Interviewer: How does a small helical binder cover a surface where exposed hydrophobic side chains lie among acidic ones? Our target is a WG repeat-containing protein from Prevotellaceae, and our minibinder has 66 residues.

The target sequence: MIDKKGNWMLKAEYDAISPKDSFFVVSKGGMQSVLTENLKPILPFMEADLWISGNSITATMKDHTLRKYNLQGELIDDFLISNVDRLLYDTDEIRYTTAKNYDDEGNLTGETAEAEPTPYQKTANCKKYEAELGWYGLMSPNGKVITPPRYCDITAIGYDLYLCKTDDIRGEVLNGKGVRIR

The starting binder: SSNGHLSESARRILRLFFEGLARQLKRLVKALEKAKSKKEKEEAVRKYGRKMARLIALIIDVIESE

Structure prediction before any mutation:
């Protein structure tokens, strides 16, 4: 427990102080850290909003990741992935179906191909993952994270080209290495 | 704590979590509009309901940490 003199020192140095059990969540210059009761930082100051729950510190990062640290300041999870989906892209091949033809007595007379303007789809190289806040990122076929979860939607526009939308209107095109193509 | 209101940081965190909750609800509504069967509707409710429940649990954790 910090005496009145220690509380004065904390107020003079930090923009905001939130006590939680034997810890302090502190803010300085738009950045946050967690101090022990002995005023020793557990984490470097970072651009994040921090809170303590149970035996861990959760950081809400600007790139929409949730990171978890233990009370020794070690990263234990960099974000939580709720699901991973394959991505399909349209090819220039057209899928046809057949329709059965009948005469006026109901007898089958043949089949004709129906031209449906539905392109064949193929599985893209990369996958779309969803992080806990509902943002999407690109993931390699072997499960490696390629981008942080900064997108509200990702669609494949080719085998290894991805339209990654940051909102309903704006986005960027990335390849499977996460490099912006435009 | 020494005050009875949410900190500025907690308010920012909660805004993000409520925005996430709204995002999942919007996706659920779109999925229900596209669903062609009762089974598809039930699957959509279960899928997005689980995601919303996780966000609600996070919201509660933040409030209780204050």

Designer: It has to bury nonpolar surface without stranding charges. All structures and binding outcomes here come from a predictive model, not from measurement.

Interviewer: What about changing binder asparagine 3 to serine and tyrosine 48 to arginine?

Designer: Neither Asn3, in a loop, nor Tyr48, in helix 2, touches the target steadily. The variant ranks better and becomes the parent, the design we build on and compare against. Arg48 forms a salt bridge with target Glu130, the likelier cause, since Ser3 makes no lasting contact.

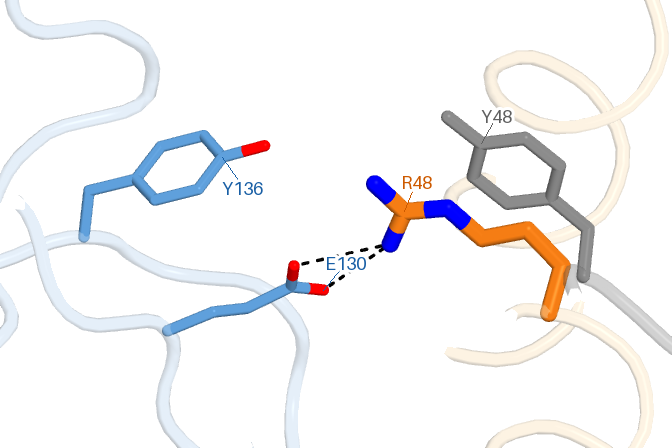
Tyrosine 48 to arginine near target Glu130 and Tyr136, with the old side chain gray, the new one orange and target residues blue. Here and below, any dashes link polar atoms that lie close in one sampled model; some don't hold up in repeat predictions, and the text doesn't count them.

Interviewer: And leucine 16 to tryptophan with lysine 51 to tyrosine?

Designer: Leu16, in helix 1, grazes target Thr60. Lys51, in helix 2, pairs with target Glu130 and hydrogen-bonds to Ser82 and Asn83. The calculation strongly disfavors this variant. It cannot be placed reliably, so crowding and lost charge pairing are only guesses.

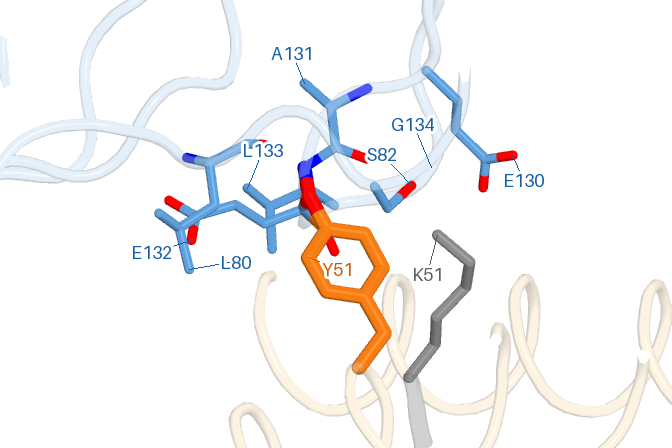
Lysine 51 to tyrosine, near target Ser82, Glu130 and Glu132.

Interviewer: Arginine 54 to methionine and aspartate 61 to alanine?

Designer: On helix 2, Arg54 forms a salt bridge with target Glu132, and Asp61 hydrogen-bonds to target Ser53. The pair is expected to reduce affinity. Met54 rests against target Phe79 and Glu132, and Ala61 against target Trp51, which apparently does not repay the lost polar bonds.

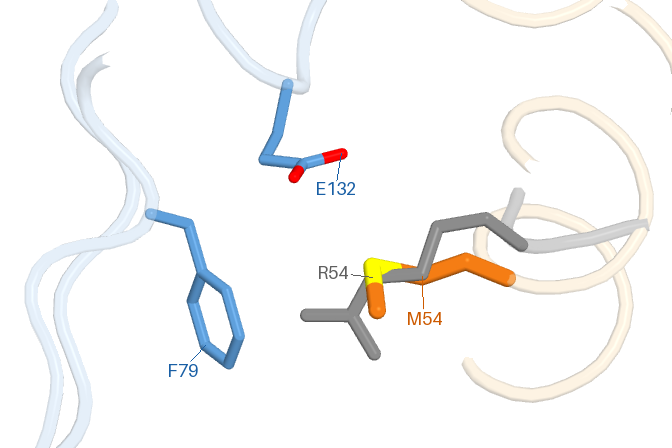
Arginine 54 to methionine, beside target Phe79 and Glu132.

Interviewer: How about lysine 51 to glutamate and leucine 55 to phenylalanine?

Designer: Lys51 pairs with target Glu130, while Leu55 brushes target Glu132 and Leu133. This ranks far worse. No dependable arrangement emerges, but reversing the charge beside an acid plausibly causes repulsion, and the larger ring may contribute.

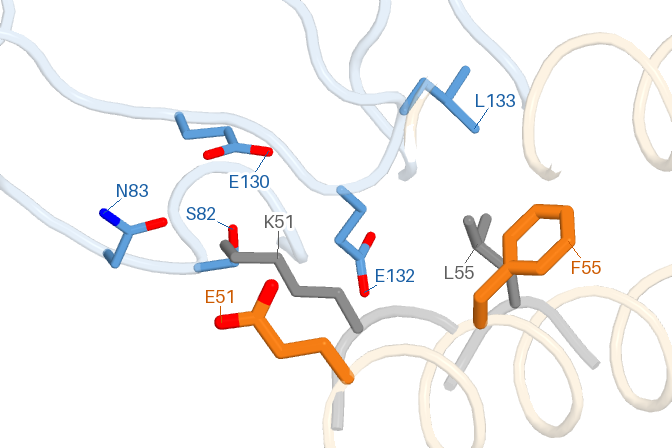
Lysine 51 to glutamate and leucine 55 to phenylalanine, laid onto the parent's pose near target Glu130, Glu132 and Leu133.

Interviewer: Glycine 20 to leucine with aspartate 61 to histidine?

Designer: Gly20, in helix 1, lies just against target Leu133, and Asp61 bonds to target Ser53. By the model, this variant is much less likely to bind. Its placement is uncertain; perhaps leucine needs room that the site lacks.

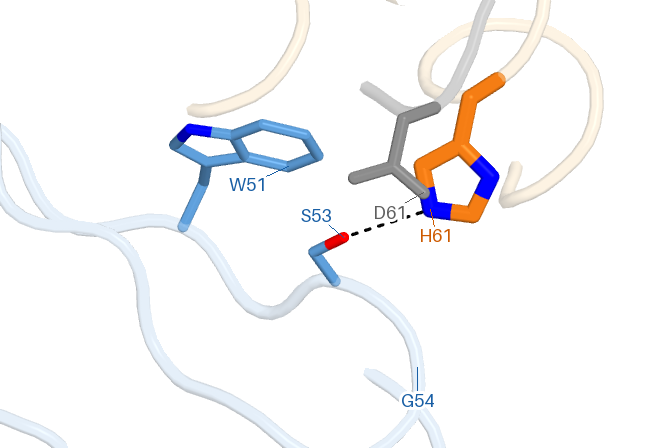
Aspartate 61 to histidine, near target Trp51 and Ser53.

Interviewer: What of leucine 16 to methionine and leucine 55 to isoleucine?

Designer: The leucines make glancing contact, the first with target Thr60, the second with target Glu132 and Leu133. The ranking is essentially unchanged, so the parent stays. Met16 reaches target Leu133 and Ile55 remains marginal, suggesting that similar hydrophobic side chains are tolerated.

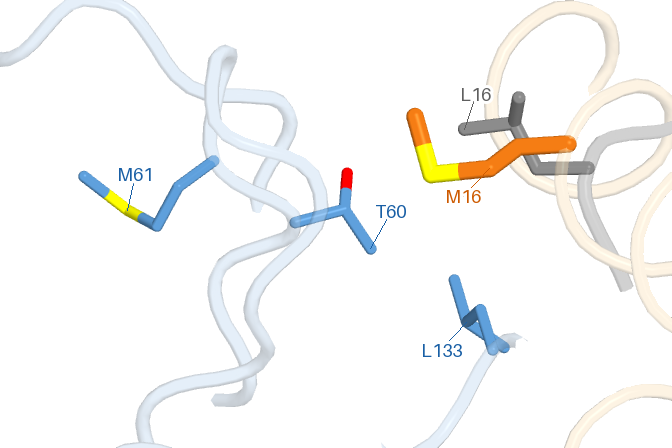
Leucine 16 to methionine, near target Thr60 and Leu133.

Interviewer: Arginine 23 to asparagine and serine 65 to aspartate?

Designer: Arg23, in helix 1, bonds to the backbone of target Leu133 and lies along Gly134 and Trp135. The backbone of Ser65, in helix 2, bonds to target Lys20. The variant ranks worse. Asn23 bonds to the backbone of target Gly134 but seems too short to keep the packing, and Asp65 only skims target Lys20.

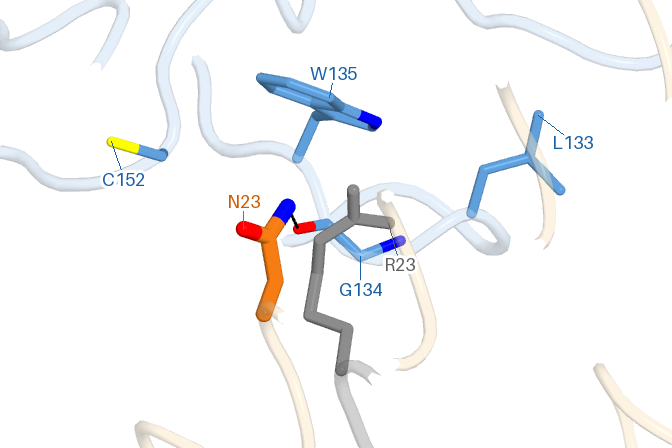
Arginine 23 to asparagine, beside target Leu133, Gly134 and Trp135.

Interviewer: And aspartate 61 to asparagine with valine 62 to isoleucine?

Designer: Asp61 bonds to target Ser53, and Val62 sits against target Trp51. Predicted affinity hardly moves, and the parent stays. Asn61 loses the bond while Ile62 keeps the ring contact, so that bond may be dispensable, or offset by new contacts nearby.

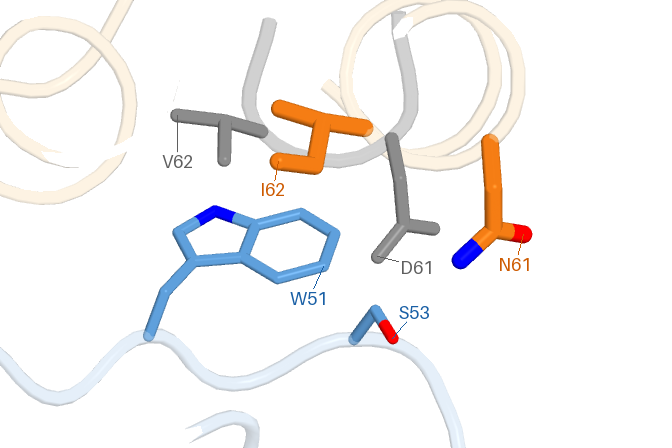
Aspartate 61 to asparagine and valine 62 to isoleucine, near target Trp51 and Ser53.

Interviewer: How about arginine 12 to histidine and isoleucine 13 to glutamate?

Designer: On helix 1, Arg12 forms a salt bridge with target Asp49, and Ile13 covers target Asp49 and Trp51. The change is expected to reduce affinity sharply. His12 hydrogen-bonds to target Asp49 and Glu13 to target Thr60, but Glu13 also brings negative charge close to that aspartate. Repulsion and lost hydrophobic packing probably both hurt.

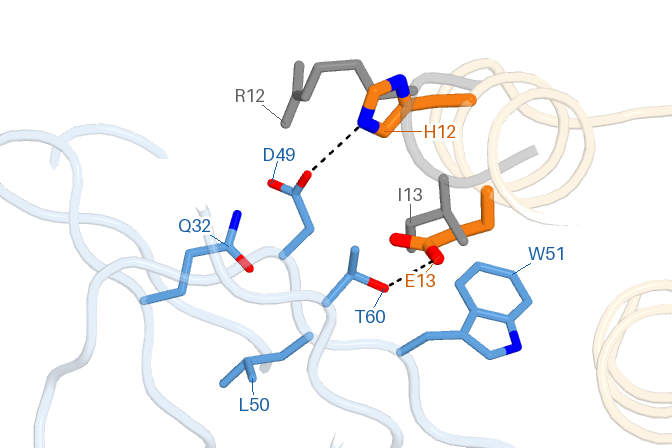
Arginine 12 to histidine and isoleucine 13 to glutamate, near target Asp49, Trp51 and Thr60.

Interviewer: Arginine 27 to lysine with aspartate 61 to glutamate?

Designer: Arg27, in helix 1, pairs with target Glu130 and bonds to Tyr136 and the Gly134 backbone; Asp61 bonds to target Ser53. The calculation favors this variant, making it the new parent. Lys27 preserves those contacts, while Glu61 keeps its bond and adds a salt bridge to target Lys68. Glutamate's longer reach may explain the gain, though neither substitution is tested alone.

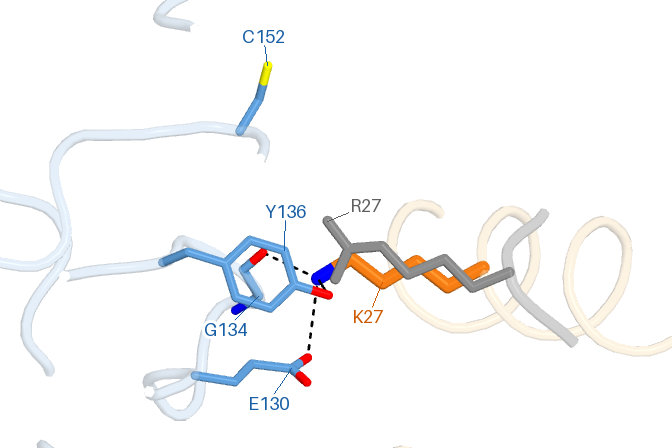
Arginine 27 to lysine, beside target Glu130, Gly134 and Tyr136.

Interviewer: What about serine 9 to isoleucine and lysine 47 to histidine?

Designer: Ser9, in helix 1, now only brushes target Ser18, Leu50 and Trp51. Lys47, in helix 2, pairs with target Asp85. This ranks far worse. The binder shifts, both new residues make scant contact, and the salt bridge disappears. Added bulk or histidine's weak charge could be responsible.

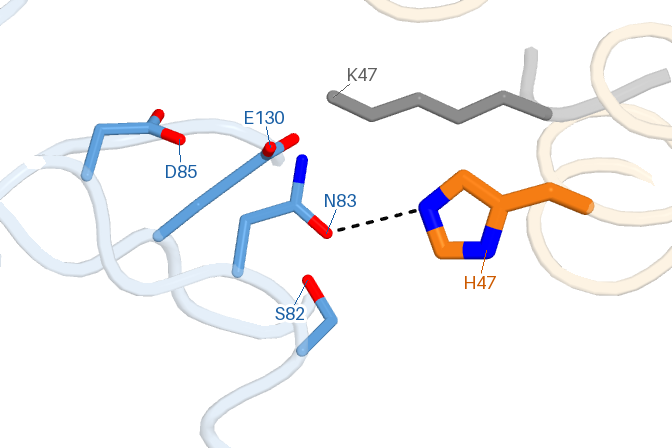
Lysine 47 to histidine, near target Asn83 and Asp85.

Interviewer: Serine 2 to proline and leucine 16 to alanine?

Designer: Ser2, in a loop, has no stable target contact, and Leu16 now rests on target Thr60. By the model, this variant is more likely to bind, and it becomes the parent. Ala16 still meets that threonine and Pro2 stays unengaged, so the contacts do not explain the gain.

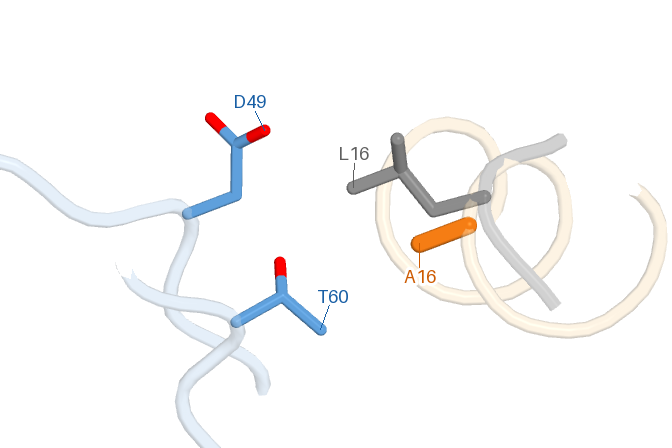
Leucine 16 to alanine, near target Asp49 and Thr60.

Interviewer: And lysine 47 to glutamate with serine 65 to glutamate?

Designer: Lys47 pairs with target Asp85, while Ser65 bonds to target Lys20 and touches Trp51. The calculation disfavors the pair. Glu47 merely grazes target Asn83, and Glu65 lies against target Trp51 and Ser53 without the backbone bond. Extra negative charge probably suits this acidic surface poorly.

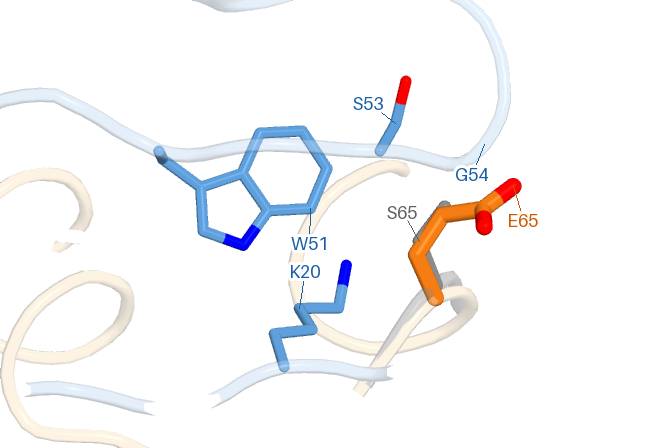
Serine 65 to glutamate, near target Lys20, Trp51 and Ser53.

Interviewer: Alanine 16 to serine and glutamine 24 to asparagine?

Designer: On helix 1, Ala16 touches target Thr60 and Gln24 hydrogen-bonds to target Glu130. The variant ranks worse. Ser16 gains a hydrogen bond to the threonine, but the shorter Asn24 loses its bond to the glutamate, which may matter more.

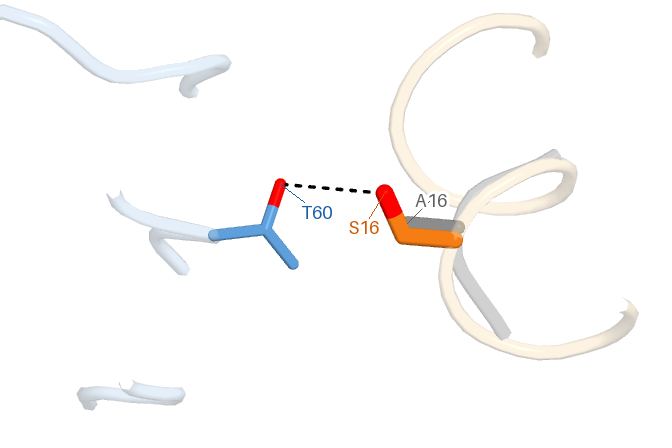
Alanine 16 to serine, beside target Thr60.

Interviewer: How about arginine 54 to tyrosine and leucine 55 to alanine?

Designer: Arg54 pairs with target Glu132, and Leu55 lightly touches target Glu132 and Leu133. Predicted affinity falls steeply. Tyr54 meets the glutamate without balancing its charge, Ala55 loses contact, and binder Lys51 loses its salt bridge to target Glu130. Weaker charge pairing is a likely cause.

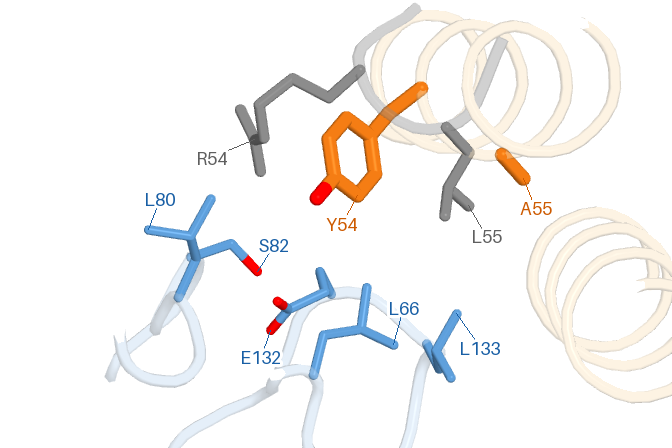
Arginine 54 to tyrosine and leucine 55 to alanine, near target Leu66, Glu132 and Leu133.

Interviewer: Which design ranks best overall?

Designer: The one carrying serine 2 to proline, asparagine 3 to serine, leucine 16 to alanine, arginine 27 to lysine, tyrosine 48 to arginine and aspartate 61 to glutamate. It ranks far better than the start, with a confidently predicted interface.

Its sequence: SPSGHLSESARRILRAFFEGLARQLKKLVKALEKAKSKKEKEEAVRKRGRKMARLIALIIEVIESE

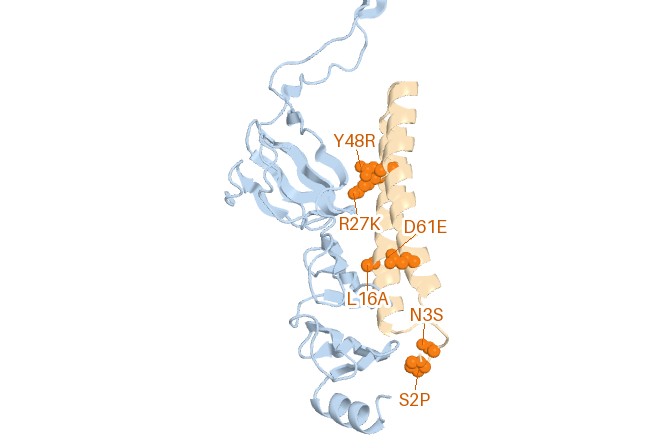
The whole final complex, with the target pale blue, the binder pale orange and side chains that differ from the start as orange spheres.

Interviewer: So what does this target want from a binder?

Designer: The predictions favor positive side chains facing its acids: binder Lys27, Arg48 and Lys51 around target Glu130, binder Arg54 at target Glu132, and binder Lys47 at target Asp85. They favor hydrophobic cover too, with binder Ile13 and Val62 on target Trp51, and binder Phe17 on target Leu66 and Leu133. Reach seems useful at binder Arg23 and Gln24, and at Glu61, which meets target Lys68, while alanine suffices at position 16.

They argue against acids at binder positions 13, 47, 51 and 65, a large ring at 16, added bulk at 9 or 20, and uncharged replacements at 51 or 54. Because the substitutions come in pairs, each single-position preference remains an inference.